Mutating a nanobody against a RelE/ParE family toxin

The target was a type II toxin-antitoxin system RelE/ParE family toxin from Isosphaeraceae.

Target sequence: MKYRVVVTARARADAVEAFRWMFERSPDAAARWYVGLEKAIAALAETPMRHPVAEEESEHLGIPLRQMLYGRRRGVHRILFSIEHDVVTLHFIRHGAQGPIEH

Starting nanobody, the first template, numbered sequentially like the target: DVQLVESGGGSVQAGGSLRLSCAASGRTSDILAMAWFRQAPGKEREFVVAILLEDGTTSYADSVKGRFTISVDNAKDTVYLQMNSLKPEDTAVYYCAALRFSLGVSGKPRYWGLGTQVTVSS

Predicted complex (target, then binder):
Amino acid sequence: MKYRVVVTARARADAVEAFRWMFERSPDAAARWYVGLEKAIAALAETPMRHPVAEEESEHLGIPLRQMLYGRRRGVHRILFSIEHDVVTLHFIRHGAQGPIEH
Amino acid sequence: DVQLVESGGGSVQAGGSLRLSCAASGRTSDILAMAWFRQAPGKEREFVVAILLEDGTTSYADSVKGRFTISVDNAKDTVYLQMNSLKPEDTAVYYCAALRFSLGVSGKPRYWGLGTQVTVSS
Repeated sequence: MKYRVVVTARARADAVEAFRWMFERSPDAAARWYVGLEKAIAALAETPMRHPVAEEESEHLGIPLRQMLYGRRRGVHRILFSIEHDVVTLHFIRHGAQGPIEH
Repeated sequence: DVQLVESGGGSVQAGGSLRLSCAASGRTSDILAMAWFRQAPGKEREFVVAILLEDGTTSYADSVKGRFTISVDNAKDTVYLQMNSLKPEDTAVYYCAALRFSLGVSGKPRYWGLGTQVTVSS
């Protein structure tokens, strides 16, 4: 089954903020990171259910969320998304450091 | 779905100046950043400068700092590269690049122009 991937305004802002942070250090590295992010998100159209439930965030926000990890080591981001019917909706893109999602 | 056209290249004596332009067309509202790269014959393409279109943040390669300045027009679809105090080692084909926001299953995130030749003679 192939899913349609939709990005919320919040998730778009999260991606741009992460990109900007990396851009200030190395624009070429930031561009490579962003290109890889596009590919990772596009892959959610094929098998989004294989990614684990984000139980703490789901309960806290009242939205059934799953997470995909993107990147490695200190550059890991958590991509938080939901699935309804044939639609994958990206809600947040967060740096790997644990912190509460603000309401 | 974004096209980039460079202009302003040419030949100049060492110490001279040139101004390059890169005009973006098509779906330009989603462009996050634009950049200049260059490639001399027999060498790998190297980063020169980039600019974030939203807030104007810039980053320059060390080899061009103080000599080159990137700017963008008010409509944010044309970027310029002012190259001052040119040296023979600046000789290269200069390429414009753009990074477009396209999270999802569609479109390319990165685009390149065809390049414009800059030749600096000693």

All structures and outcomes here were predicted by a model, not measured, and real binding may differ.

1. The first mutant combined L103F and R110P in CDR3. Leu103 lay against the target's Tyr34, Leu37, Glu38 and Ile41, while Arg110 grazed its Asp28, Ala31 and Arg32. Once both mutations were made, the binder was predicted to grip more loosely than the template, which was kept. Phe103 shifted to target Val7, Ala15 and Ile41, and binder Pro109 lost target Val35, which Pro110 only brushed. The bulky ring or the rigid proline may have displaced the loop.

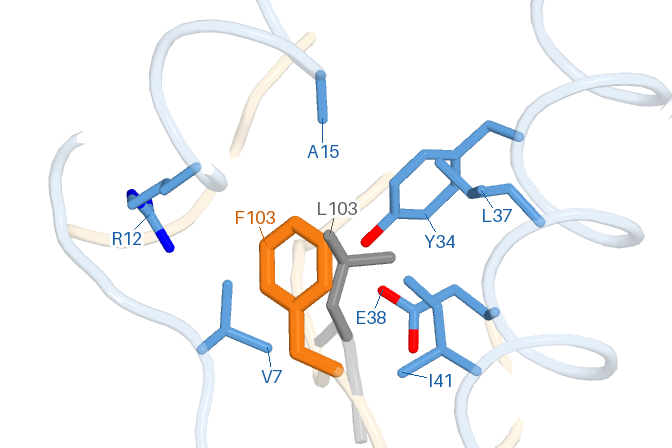
L103F near target Val7, Ala15, Tyr34 and Ile41, with the old side chain gray, the new one orange and target residues blue. In every panel, a dashed line is a polar contact in that particular model; only those that persist from model to model count as bonds in the text.

2. L52N and S59G changed CDR2, where Leu52 touched target Phe19, Arg20 and Phe23, and Ser59 touched target Pro27. Assuming the binder acquired both, the complex was expected to be far less stable, so the template stayed. The model could not place this mutant reliably. Asparagine probably suited the aromatic surface poorly, and glycine may have loosened the backbone.

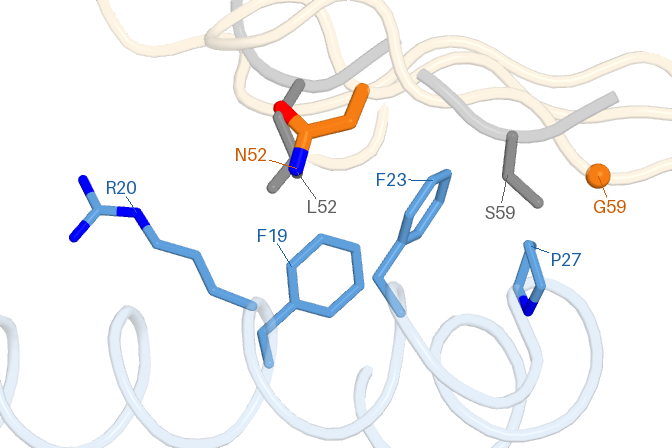
L52N and S59G with target Phe19, Arg20, Phe23 and Pro27.

3. L32Y in CDR1 came with R110E in CDR3. Leu32 rested on target Tyr34, and Arg110 lay at the edge of target Asp28, Ala31 and Arg32. Judged against the template, the mutant's predicted hold was firmer, and it became the new template. Tyr32 met target Val16 and Phe19 and hydrogen-bonded to Arg20, while Glu110 formed a salt bridge with target Arg32 and touched Val35. Binder Asp30 lost its salt bridge to target Arg12. Both the added hydroxyl and the swap of a like charge for an opposite one plausibly helped.

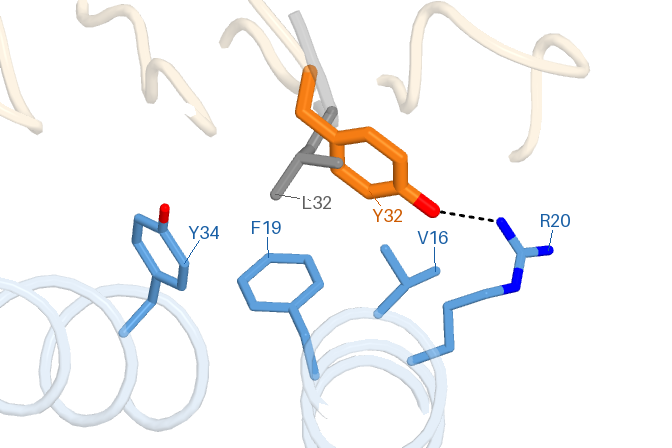
L32Y with target Val16, Phe19, Arg20 and Tyr34.

4. Y32F was paired with L99S in CDR3. Tyr32 contacted target Val16, Phe19 and Arg20, and Leu99 sat against target Phe19, Ala31 and Tyr34. After these mutations, the binder was predicted to hold on far more loosely than the template, and neither was kept. No dependable binding geometry emerged. Phenylalanine lacks tyrosine's hydroxyl and serine lacks leucine's nonpolar bulk, so either loss could have mattered.

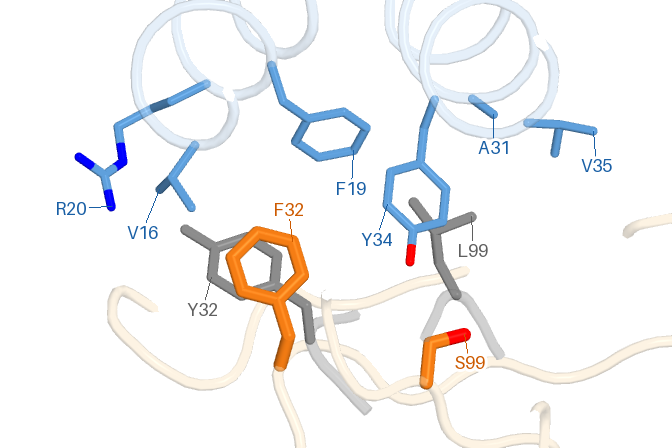
Y32F and L99S with target Val16, Phe19, Arg20, Ala31 and Tyr34.

5. Next came S59M and L103H. Ser59 touched target Phe23 and Pro27, while Leu103 now reached target Val7, Arg12, Tyr34 and Glu38. With both installed, the mutant was modelled as a far inferior binder and was dropped. Met59 traded target Pro27 for Glu24, and His103 touched target Val7 and hydrogen-bonded to Arg12. Binder Tyr32 lost its bond to target Arg20. A polar ring was probably a poor substitute for leucine's broad packing.

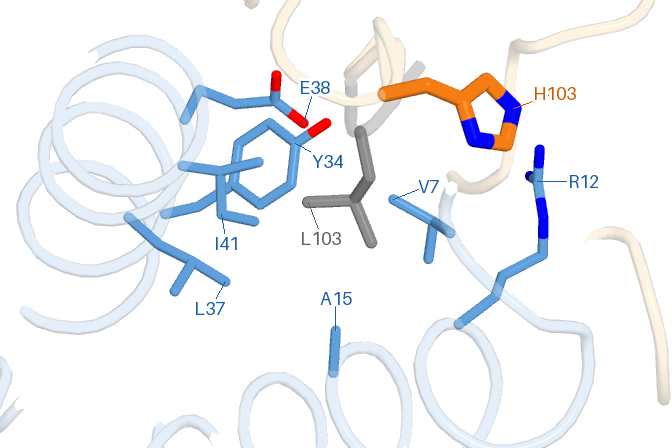
L103H with target Val7, Arg12, Tyr34 and Glu38.

6. T58A in CDR2 accompanied F101V in CDR3. Thr58 skimmed target Phe23, while Phe101 covered target Val16, Phe19 and Tyr34 and made a backbone hydrogen bond to Arg12. Once these mutations were made, the expected grip was looser, and the template remained. Ala58 made no lasting contact, and Val101 kept only target Tyr34. Valine seemed too short to span the patch.

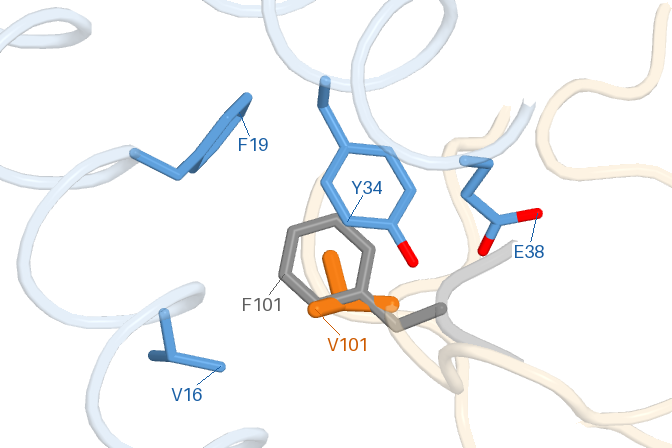
F101V with target Val16, Phe19 and Tyr34.

7. R100K and F101I altered neighbors in CDR3. Arg100 brushed target Tyr34 and Glu38, and Phe101 lay across target Val16, Phe19 and Tyr34. Assuming the binder acquired both, the complex was predicted to be more stable, and this mutant became the template. Lys100 stayed peripheral, and Ile101 kept all of phenylalanine's partners. Binder Leu103 gained target Ala11, Ala15 and a backbone hydrogen bond to Tyr34, giving up packing against Arg12 and Glu38. Isoleucine may have filled the patch while letting the loop settle, although lysine could have contributed.

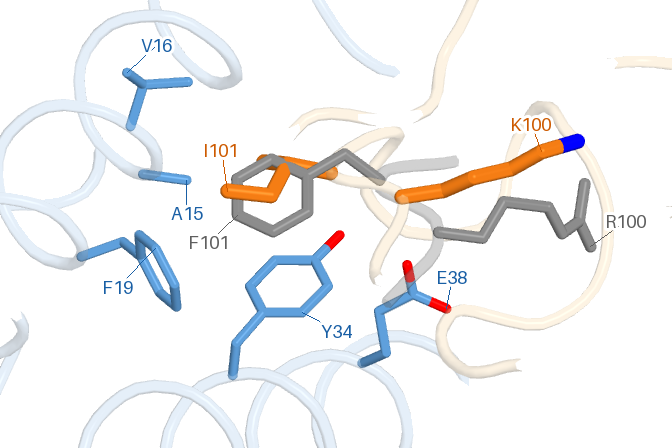
F101I and R100K with target Val16, Phe19, Tyr34 and Glu38.

8. I101L and S102A followed in the same loop. Ile101 touched target Val16, Phe19 and Tyr34, with a backbone hydrogen bond to Arg12, and Ser102 had one to target Tyr34. After the mutations, the modelled binder held on more loosely, so the template stood. Leu101 kept the packing and Ala102 kept its bond, but the bond to target Arg12 passed to binder Leu103, which left target Ala11 and Ala15. Side-chain shape at 101 may have influenced how the loop sat.

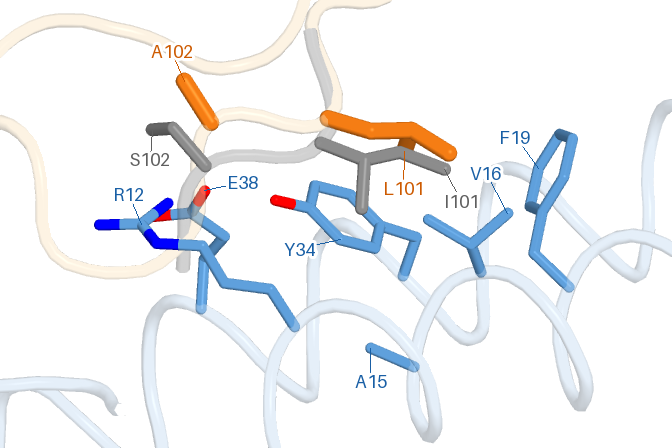
I101L and S102A with target Arg12, Val16, Phe19 and Tyr34.

9. L52W and T57V were made in CDR2. Leu52 leaned on target Arg20 and Phe23, which Thr57 scarcely reached. With the pair installed, the mutant was predicted to be a much inferior binder and was set aside. Trp52 added target Phe19 and Val57 grazed target Arg20, but binder Tyr32 lost its hydrogen bond and framework Phe37 left target Asp28. The large indole probably gained its contact by pushing other residues out of position.

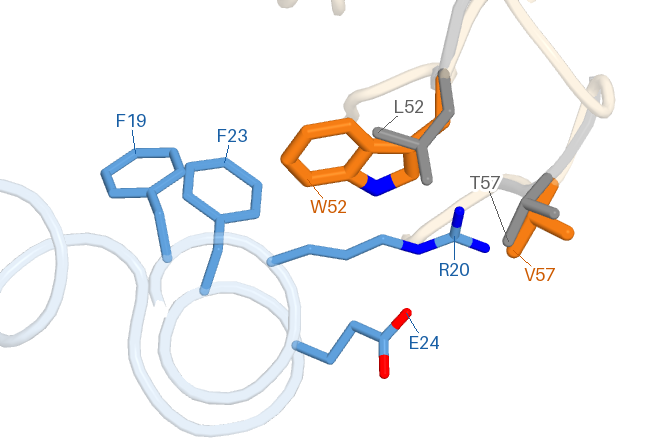
L52W and T57V with target Phe19, Arg20 and Phe23, the old binder laid onto the new pose.

10. L52W was then combined with S59F. Leu52 contacted target Arg20 and Phe23, and Ser59 contacted target Phe23 and Pro27. Once both were made, the computed grip was far looser, leaving the template unchanged. Trp52 kept leucine's partners, and Phe59 lay on target Phe23 and Glu24. The binder again lost the Tyr32 hydrogen bond and the Phe37 contact, which suggested crowding by the shared tryptophan.

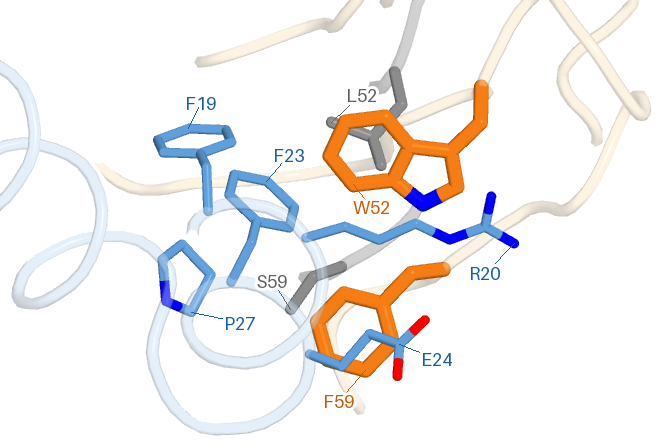
L52W and S59F with target Arg20, Phe23, Glu24 and Pro27.

11. L52N was joined by E110F. Leu52 sat on target Arg20 and Phe23, while Glu110 paired with target Arg32 and touched Val35. Assuming the binder took on both, the complex was expected to be much less stable, and neither was carried forward. The predicted placement was too uncertain to show contacts. Losing a nonpolar side chain, a salt bridge or both offered a plausible explanation.

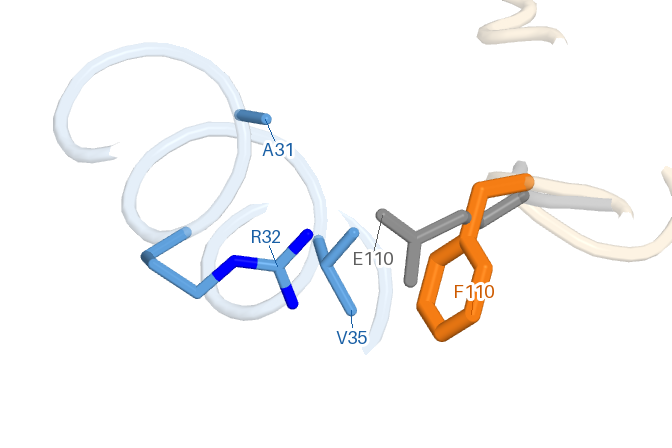
E110F with target Ala31, Arg32 and Val35, the mutant laid onto the template's pose.

12. T57N in CDR2 came with P109S in CDR3. Thr57 lightly touched target Arg20 and Phe23, and Pro109 nestled against target Tyr34, Val35 and Glu38. Judged against the template, the modelled hold was looser, and the mutant was dropped. Asn57 hydrogen-bonded to target Glu24, and Ser109 bonded to target Glu38, keeping Tyr34 but losing Val35. The new bonds may not have repaid the loss of proline's packing and rigidity.

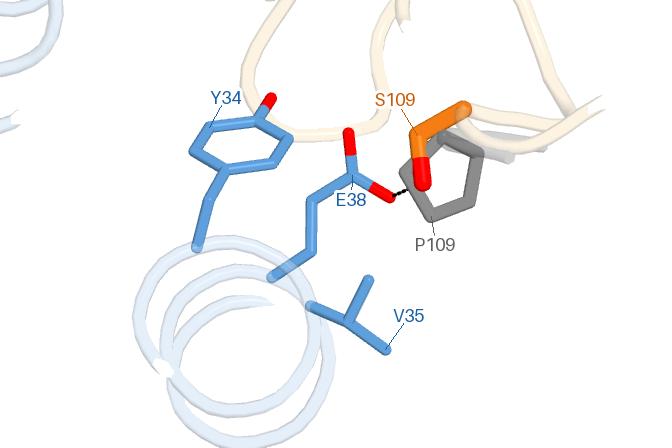
P109S with target Tyr34, Val35 and Glu38.

13. L52F and L99M replaced two leucines. Leu52 touched target Arg20 and Phe23, and Leu99 touched target Phe19 and Tyr34. After these mutations, the binder was expected to hold on far more loosely than the template, which was retained. The model gave no trustworthy arrangement to explain this. Since both replacements were nonpolar, shape apparently mattered at one or both sites.

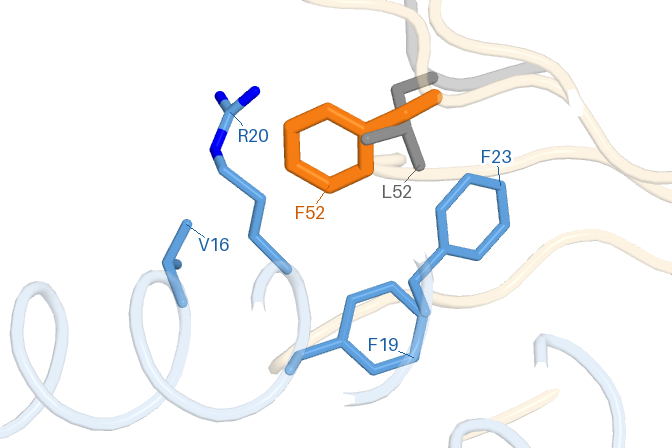
L52F with target Val16, Phe19, Arg20 and Phe23.

14. T57W in CDR2 was paired with G107K in CDR3. Thr57 grazed target Arg20 and Phe23, and Gly107 grazed target Glu38. With both installed, the mutant was computed to be a far inferior binder and was discarded. Trp57 lay against target Phe23 and Glu24, Lys107 found no steady partner, and binder Tyr32 lost its hydrogen bond. Tryptophan may have crowded the interface, or CDR3 may have needed glycine's flexibility.

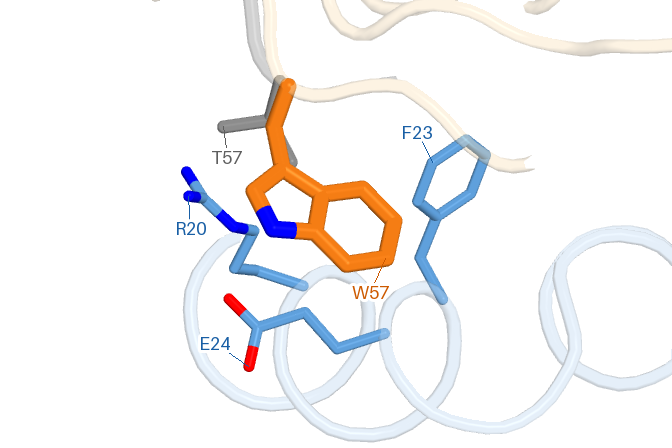
T57W with target Arg20, Phe23 and Glu24.

15. L52D and L99F came next. Leu52 rested on target Arg20 and Phe23, and Leu99 on target Phe19 and Tyr34. Once these were made, the binder was predicted to grip far more loosely, so the template stayed. The complex could not be modelled with confidence. Although target Arg20 offered an opposite charge, burying aspartate beside an aromatic ring was probably costly, and Phe99 may have been too bulky.

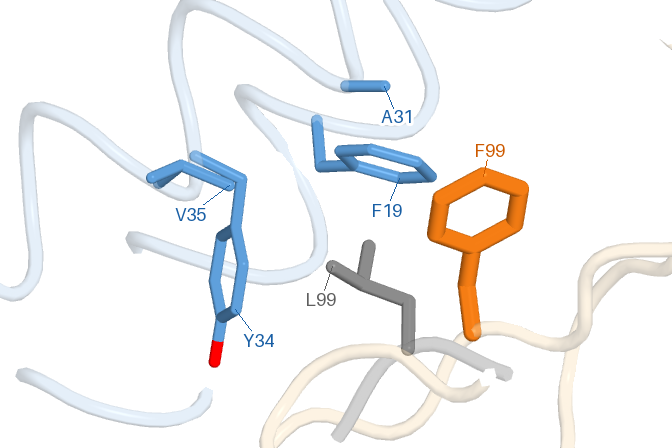
L99F with target Phe19, Ala31, Tyr34 and Val35.

16. S102M and E110L both lay in CDR3. Ser102 made a backbone hydrogen bond to target Tyr34, and Glu110 engaged target Arg32 and Val35. Assuming the binder acquired both, the predicted complex was less stable, and neither was adopted. Met102 preserved the backbone bond, while Leu110 kept target Val35 without the salt bridge. That loss was a likely cause, though binder Leu103 and Val105 also lost some packing.

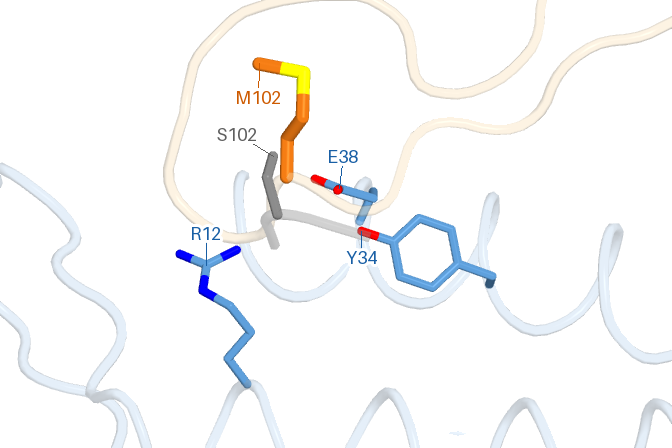
S102M with target Arg12, Tyr34 and Glu38.

17. Y32L, which restored the starting residue, accompanied G107Y. Tyr32 touched target Val16, Phe19 and Arg20, hydrogen-bonding to the last, and Gly107 skimmed target Glu38. Judged against the template, the expected hold was far looser, and the mutant was not kept. Leu32 touched target Val16, Phe19 and Tyr34, and Tyr107 made no consistent contact. Binder Asp30 regained its salt bridge to target Arg12, but binder Ile101 lost target Arg12 and Phe19. Removing either the Tyr32 hydroxyl or the glycine could have been responsible.

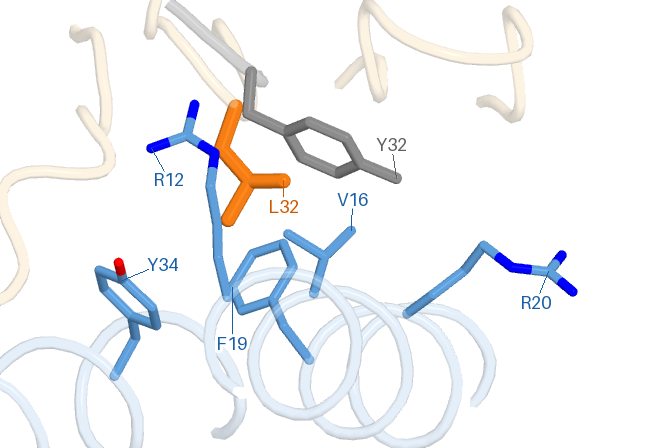
Y32L with target Arg12, Val16, Phe19, Arg20 and Tyr34.

18. E54L and S59A changed CDR2, where Glu54 brushed target Arg20 and Ser59 touched target Phe23 and Pro27. After both mutations, the binder was predicted to hold on much more loosely, and the template stood. Ala59 kept serine's partners, Leu54 made no lasting contact, and binder Leu103 and Val105 lost some contacts. These shifts did not readily explain so large a drop, though Glu54 may have supplied attraction to target Arg20.

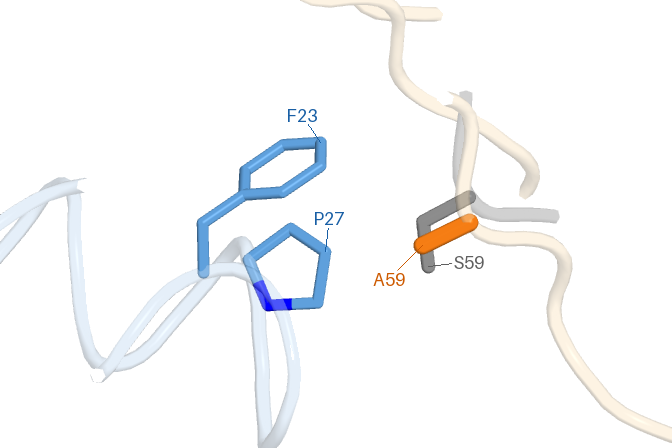
S59A with target Phe23 and Pro27.

The best design was mutant 7, which carried L32Y, R100K, F101I and R110E. It was predicted to bind far better than the starting nanobody, with a confidently modelled interface.

Final sequence: DVQLVESGGGSVQAGGSLRLSCAASGRTSDIYAMAWFRQAPGKEREFVVAILLEDGTTSYADSVKGRFTISVDNAKDTVYLQMNSLKPEDTAVYYCAALKISLGVSGKPEYWGLGTQVTVSS

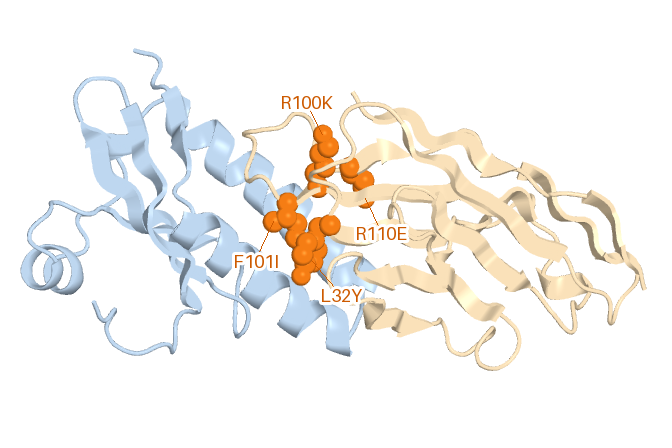
The final complex, with the target pale blue, the binder pale orange and the side chains that differ from the start as orange spheres.

Because mutations always came in pairs, the preferences at single positions remained inferences. The predictions favored medium-sized aliphatic side chains against the target's helices: Leu52 on target Arg20 and Phe23, Leu99 and Ile101 on target Phe19 and Tyr34, and Leu103 among target Val7, Ala11, Ala15, Tyr34, Ile41 and Ile93. Backbone hydrogen bonds from binder residues 101 to 104 tied CDR3 to target Arg12, Tyr34 and Glu38, and Pro109 added packing against target Tyr34 and Val35.

Around that core, the predictions favored polar partners for the target's arginines. These were a tyrosine at binder position 32 for target Arg20, which also paired with the unmutated binder Asp55, and a glutamate at 110 for target Arg32. They also favored keeping the binder's Ser59 and Gly107, since every mutant that replaced either fared far worse. They disfavored mutants with aromatic or polar replacements at 52, 99 or 103, valine or leucine at 101, tryptophan at 57, or an uncharged residue at 110.